Mutating a minibinder against an Enterobacter kobei cytochrome

The starting design is a 75-residue helical minibinder, modelled against a cytochrome from Enterobacter kobei, or possibly one domain of it.

Starting design: QSFAEILRSFAEEENKSARYYQRALAFIELALELLRRDGDGSEEDREFERELEELIEMVERKVREREAEERRRRQ

Target: MNFEEMISALTPHREEVSIKGFKFYARPMTVQEFGEFFYAGKSEKDRNDLMILNCIQNEAGEKVFTDIEQISKLYTTVRSQLAHAVTKASILSDESPDETEKN

Predicted structure:
Amino acid sequence: MNFEEMISALTPHREEVSIKGFKFYARPMTVQEFGEFFYAGKSEKDRNDLMILNCIQNEAGEKVFTDIEQISKLYTTVRSQLAHAVTKASILSDESPDETEKN
Amino acid sequence: QSFAEILRSFAEEENKSARYYQRALAFIELALELLRRDGDGSEEDREFERELEELIEMVERKVREREAEERRRRQ
């Protein structure tokens, strides 16, 4: 609430997504994070899983998943929805990731 | 749904701001750069590269069209 609320208010908007009644919050990736996830995960599936691992949060802003193995156990449709939400948040925040990364 | 399909769905959006398309372009360009450096030359990587190139051309045009339209409306 205190520090975490302050950080959340200073960060880009999160994309809210509901899956079978469970709420998830996708924060945007930075360009640096996208590059890191893309490089570390050579397959398209691995990239999606890294995005989910690092960017899917609960309402309080904590990561929901702590291990790639947790994500690999999800139904394919759930993984796709979560990865889509992360990408959507990254694009729809209406701020340029390159401008944010320029420093 | 593959990552390429996700990127295509965002590139194919209509009536978005120039900033939206600029950000989509940056993500797709970075993906292409990383694929060229880190790809294995597999058939999947070659198909992904061709798709990314197609999406870049599509989104670049949308950026230019939307920038021109937004500039006109400010004048």
């Amino acid at each position: 609430m205190n520090f975490e609320e302050m950080i959340s208010a200073l960060t880009p908007h999160r994309e809210e997504v509901s899956i079978k009644g469970f709420k998830f919050y996708a924060r945007p990736m930075t360009v640096q994070e996208f590059g890191e996830f893309f490089y570390a995960g050579k397959s398209e599936k691995d990239r999606n899983d890294l995005m989910i691992l690092n960017c899917i949060q609960n309402e309080a802003g904590e990561k929901v998943f702590t291990d790639i193995e947790q994500i690999s156990k999800l139904y394919t449709t759930v993984r796709s929805q979560l990865a889509h939400a992360v990408t959507k948040a990254s694009i729809l925040s209406d701020e340029s990731p390159d401008e944010t990364e320029k420093n | 749904q593959s990552f390429a399909e996700i990127l295509r769905s965002f590139a194919e959006e209509e009536n978005k701001s120039a900033r939206y398309y600029q950000r989509a372009l940056a993500f797709i360009e970075l993906a292409l750069e990383l694929l060229r450096r880190d790809g294995d030359g597999s058939e999947e990587d070659r198909e992904f590269e061709r798709e990314l190139e197609e999406l870049i051309e599509m989104v670049e045009r949308k950026v230019r069209e939307r920038e021109a339209e937004e500039r006109r409306r400010r004048q």

The binder's first helix lays Phe3, Ile6 and Phe10 against a helical surface that includes target Met51, His84 and Thr87. Its second helix runs across target Phe34, Phe38 and Ile91, and Phe48 on the third also meets target Phe38. All structures and outcomes here are computed predictions about the interface, not measurements.

Each step is compared with the best design so far. Residues are the binder's unless marked as the target's.

1. Q: Ala24 grazes target Ile91, and Leu34 grazes target Phe34, Gly35 and Tyr39. Does A24L+L34F strengthen binding? A: Yes, stronger binding is predicted, and both mutations stay. Leu24 packs against target Ile91, and the binder's new Phe34 against target Phe34 and Gly35. Larger nonpolar side chains probably fill spare room, though this step cannot divide the credit.

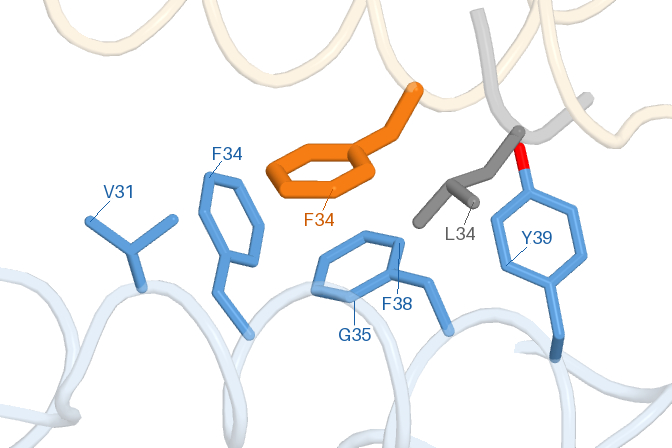
L34F near target Val31, Phe34, Gly35, Phe38 and Tyr39, with the old side chain gray, the new orange and target residues blue. Only one of the repeated predictions is pictured each time, with dashes for its possible hydrogen bonds; only those that persist from model to model count as bonds in the text.

2. Q: Asn15, in a loop, brushes target Lys102. Can you tell whether N15E damages the interface? A: Predicted binding holds, and Asn15 remains. Glu15 finds no lasting partner, so the light contact was probably dispensable.

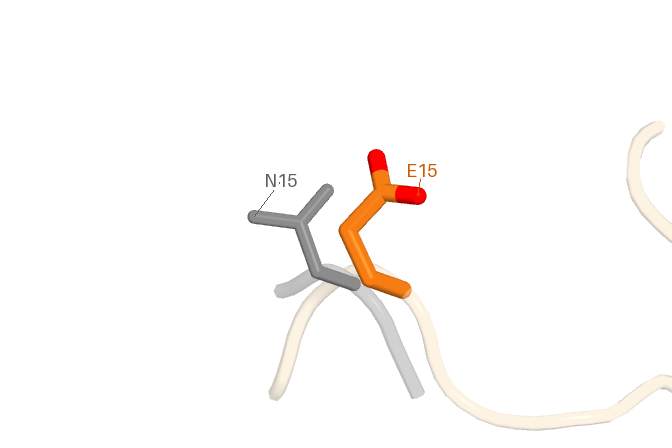
N15E, with no target residue near enough to draw.

3. Q: Phe10 lies against target His84, Thr87, Lys88 and Ile91; Phe27 against target Met29, Phe34, Thr87, Ser90 and Ile91. Would skipping F10E+F27L mean missing a better binder? A: No, predicted binding declines, so it is dropped. Glu10 hydrogen-bonds to target His84 and still meets target Ile91, while Leu27 keeps only target Phe34 and Ile91. Lost aromatic packing at either position could be responsible.

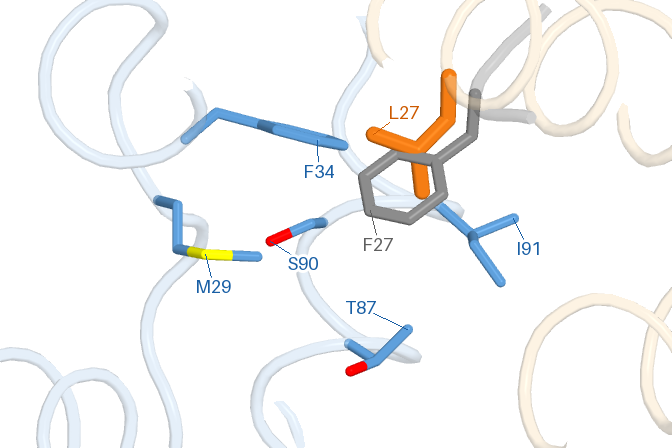
F27L among target Met29, Phe34, Thr87, Ser90 and Ile91.

4. Q: Arg37 has no stable target contact. What is the impact of R37E? A: Computed binding strength increases, and Glu37 is kept. It only skims target Tyr39, and Phe3 loses a backbone hydrogen bond to target Glu44, so the contacts do not explain the gain.

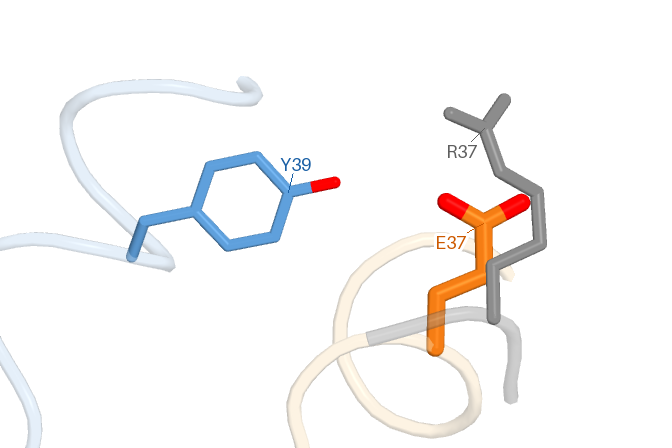
R37E beside target Tyr39.

5. Q: Arg19 forms a salt bridge with target Asp94. Is binding diminished by R19S? A: No, it is predicted to be about the same, and Arg19 remains. Ser19 makes no lasting contact, which suggests that the bridge to this target loop adds little.

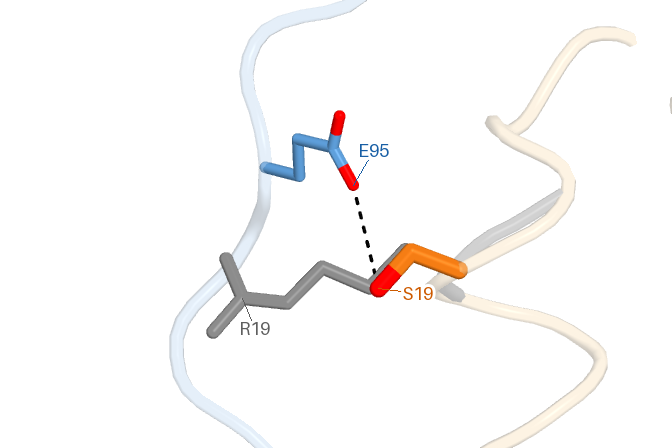
R19S near target Glu95, with the old binder laid onto the new pose.

6. Q: Arg23 rests on target Ile91, hydrogen-bonds to target Leu92's backbone and salt-bridges target Asp94; Glu47 has no steady partner. Does R23K+E47R bring stronger binding? A: Yes, in the model, and both carry forward. Yet Lys23 merely brushes target residues 91 to 94, and Arg47 finds no partner. The contacts explain neither the gain nor which mutation supplies it.

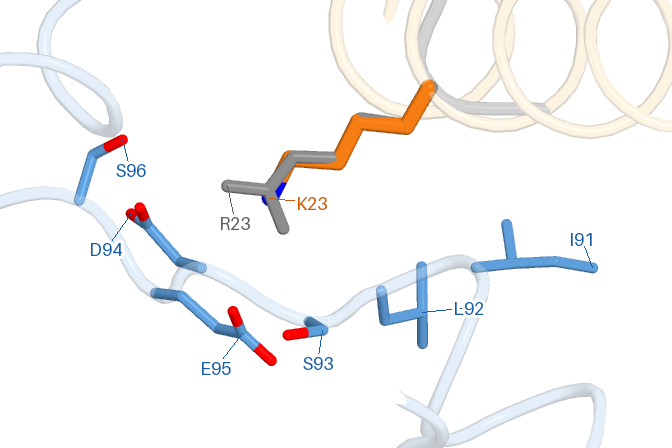
R23K beside target Ile91, Leu92, Ser93, Asp94, Glu95 and Ser96.

7. Q: Asp38 leans on target Tyr39 and hydrogen-bonds to it. Does D38A harm the interface? A: No, binding is expected to benefit, and Ala38 is adopted. It packs against target Phe38 and Tyr39, while the binder's Phe34 gains target Val31. A methyl group probably suits this aromatic patch better than a carboxylate, which is costly to strip of water.

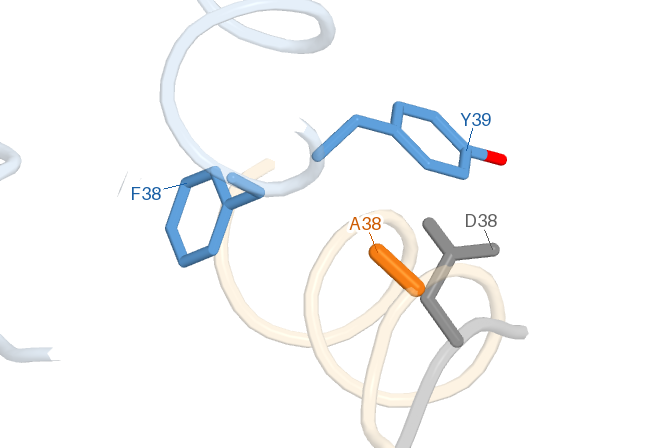
D38A beside target Phe38 and Tyr39.

8. Q: Gln1's backbone hydrogen-bonds to target Asn48 and Ser80; Arg66 makes no steady contact. Would leaving out Q1M+R66Q cost us a better binder? A: No, predicted binding is about the same, and neither is kept. Met1 makes the same bonds, as we might expect when they come from the backbone, and Gln66 remains unpartnered.

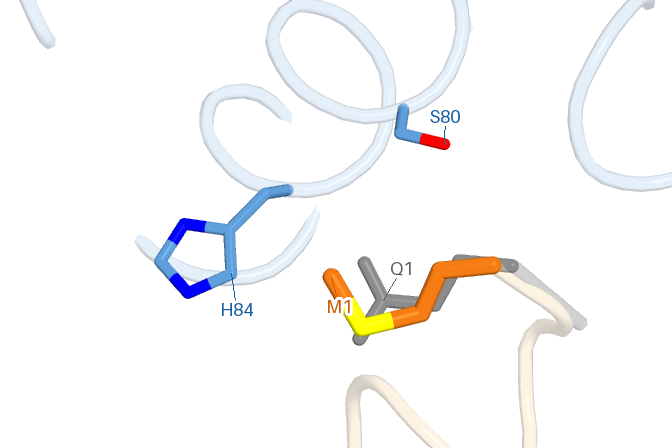
Q1M near target Ser80 and His84.

9. Q: Phe48 packs against target Phe38 and Glu44, while Arg66 is unengaged. How does F48L+R66Q affect binding? A: Computed strength is essentially unaffected, and the best design so far stands. Leu48 keeps target Glu44 but loses target Phe38, and Phe3 loses target Met51. An aromatic ring at 48 appears not to be essential.

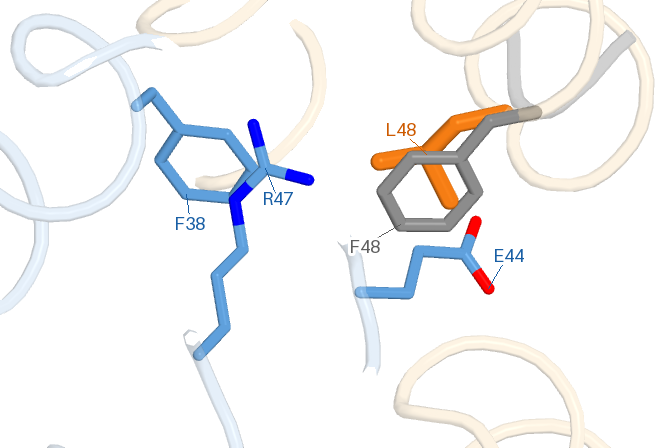
F48L near target Phe38, Glu44 and Arg47.

10. Q: Ala31 sits against target Phe34 and Phe38; Glu51 has no stable partner. Is binding diminished by A31D+E51D? A: Yes, the prediction is weaker, and both are discarded. Asp31 gains hydrogen bonds to target Tyr39 but loses target Phe38, and the binder's N-terminus loses hydrogen bonds to target Glu44 and Ser80. Asp51 stays unengaged. Crowding a charge against aromatic rings is the likelier cause, though it is not tested alone.

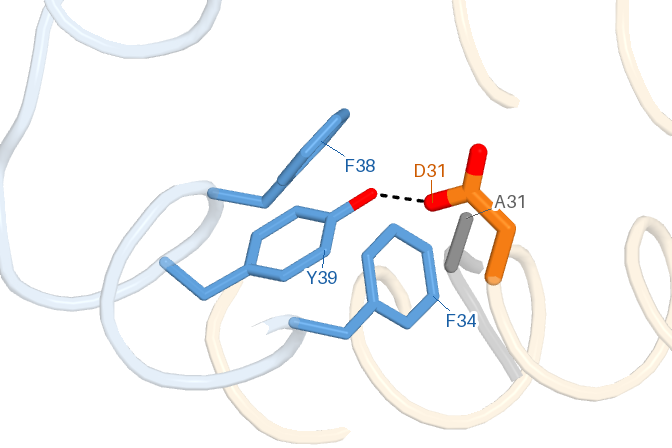
A31D among target Phe34, Phe38 and Tyr39.

11. Q: Phe48 meets target Phe38 and Glu44, and Glu70 has no steady contact. Does F48K+E70R give stronger binding? A: No, predicted binding weakens sharply, so neither stays. Lys48 loses target Phe38 and brings positive charge close to target Arg47, and N-terminal hydrogen bonds are lost. Arg70 finds no partner. Since leucine tolerated losing that same ring contact, repulsion may be part of the cost.

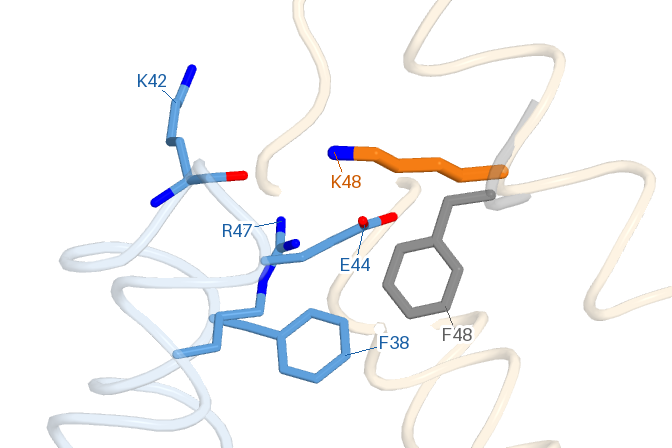
F48K near target Phe38, Lys42, Glu44 and Arg47.

12. Q: Ser17 is an unengaged loop residue, and Phe48 still rests on target Phe38 and Glu44. Would you say S17H+F48I damages the interface? A: Yes, modelled binding suffers greatly, and the pair is dropped. His17 makes no stable contact, and Ile48, like leucine, keeps only target Glu44. Tyr20 also loses target Leu92. Isoleucine's branching near the backbone may fit the helix poorly, but His17 could contribute too.

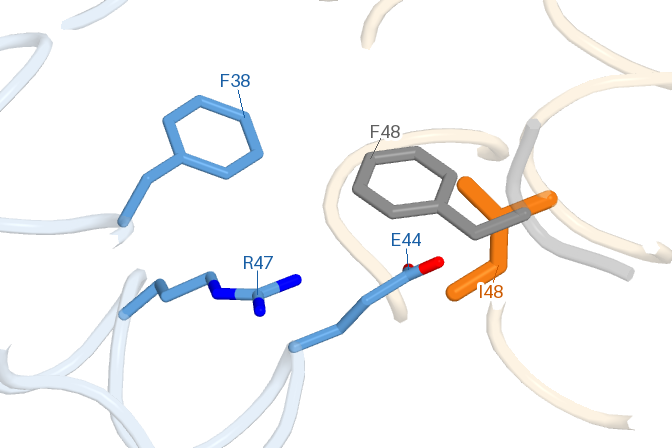
F48I near target Phe38, Glu44 and Arg47.

13. Q: Leu24 packs against target Ile91. Would passing over the reversion L24A mean missing a better binder? A: No, it is predicted to bind about the same, and Leu24 remains. Ala24 only grazes target Ile91. This hints that L34F supplied the gain in step 1, although the design has changed since.

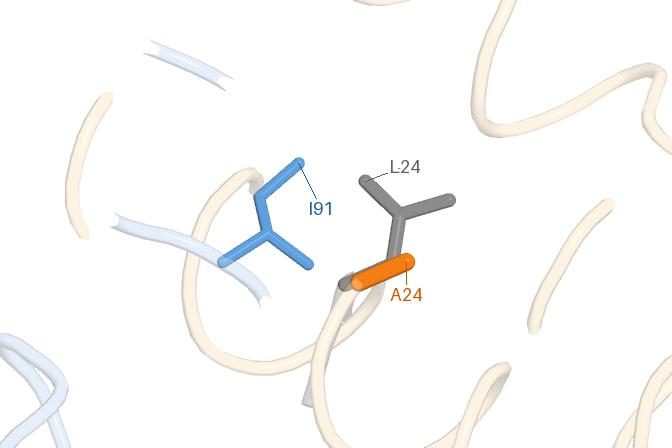
L24A beside target Ile91.

14. Q: Phe27 contacts target Met29, Phe34, Thr87, Ser90 and Ile91; Glu70 is unpartnered. What does F27Y+E70H do to binding? A: Predicted strength decreases steeply, and neither is retained. Tyr27 loses target Met29 and Thr87, while His70 brushes target Asn103. The added hydroxyl may not fit this largely nonpolar pocket, though its effect is not isolated.

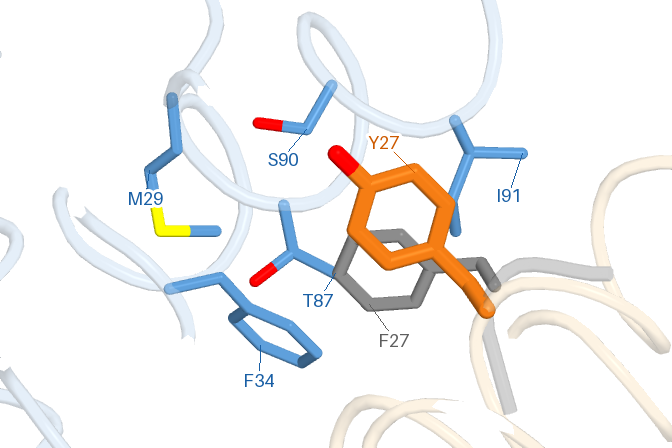
F27Y among target Met29, Phe34, Thr87, Ser90 and Ile91.

15. Q: Lys23 skims target Ile91, Leu92 and Asp94, and Leu30 packs against target Val31 and Phe34. Is binding diminished by K23Y+L30F? A: Yes, greatly in the prediction, and both are dropped. The binder cannot be placed reliably, so its new contacts are unknown. Either ring might be too bulky.

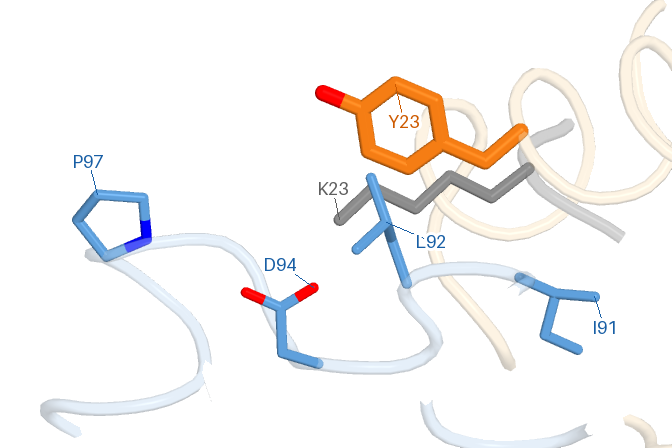
K23Y near target Ile91, Leu92, Asp94 and Pro97.

16. Q: Arg19 now only brushes target Asp94, and Lys23 skims target Ile91, Leu92 and Asp94. Does R19Y+K23A strengthen binding? A: No, computed binding weakens, so neither stays. Tyr19 grazes target Asp94 and Glu95, and Ala23 grazes just target Ile91. Removing two positive charges beside an acidic loop may hurt. Because R19S was tolerated, losing Lys23 or adding tyrosine is more suspect than losing Arg19.

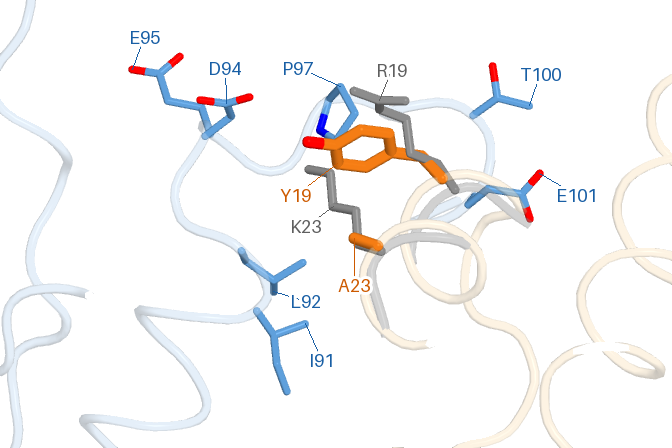
R19Y+K23A near target Ile91, Leu92, Asp94, Glu95, Pro97, Thr100 and Glu101.

17. Q: Phe27 spans target Met29, Phe34, Thr87, Ser90 and Ile91. Does F27V damage the interface? A: Yes, binding is expected to suffer severely, and Phe27 stays. Valine reaches only target Phe34, and Ala38 loses target Phe38. This lone mutation shows the position matters, probably because its ring bridges both sides of the site.

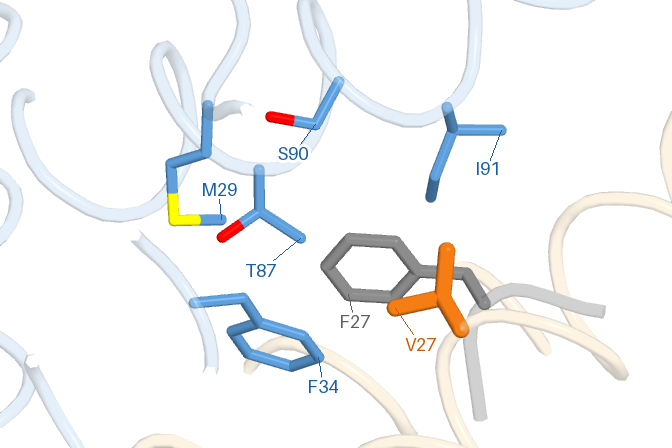
F27V among target Met29, Phe34, Thr87, Ser90 and Ile91.

The best design overall comes from step 7. It carries R23K+A24L+L34F+R37E+D38A+E47R and is predicted to bind far better than the start, with a confidently modelled interface.

Final design: QSFAEILRSFAEEENKSARYYQKLLAFIELALEFLREAGDGSEEDRRFERELEELIEMVERKVREREAEERRRRQ

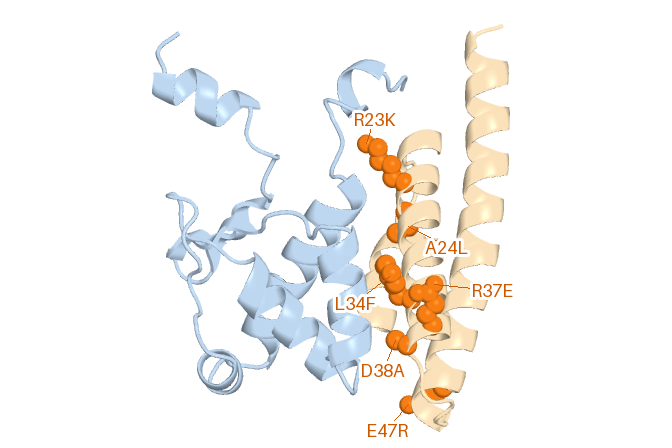
The final complex, with the target pale blue, the binder pale orange and side chains that differ from the start as orange spheres.

So what does this target want? The predictions favor nonpolar packing across its two helical patches. Phenylalanine at 27 links them, and every design that replaces it fares worse. Phe3, Ile6 and Phe10 cover target Thr87 and its neighbors, though their individual contributions are untested. Around target Val31, Phe34, Phe38 and Tyr39, the favored binder has leucine at 30 and 35, phenylalanine at 34, and small, uncharged alanines at 31 and 38. Position 48 accepts phenylalanine or leucine.

At the edges, the predictions favor Glu37 and the Lys23 and Arg47 pair for reasons the contacts leave open, and they tolerate the tested changes at 1, 15 and 24. They argue against aspartate beside the target's aromatic patch and, less certainly because mutations came in pairs, against lysine or isoleucine at 48, glutamate at 10, and rings at 23 and 30 together.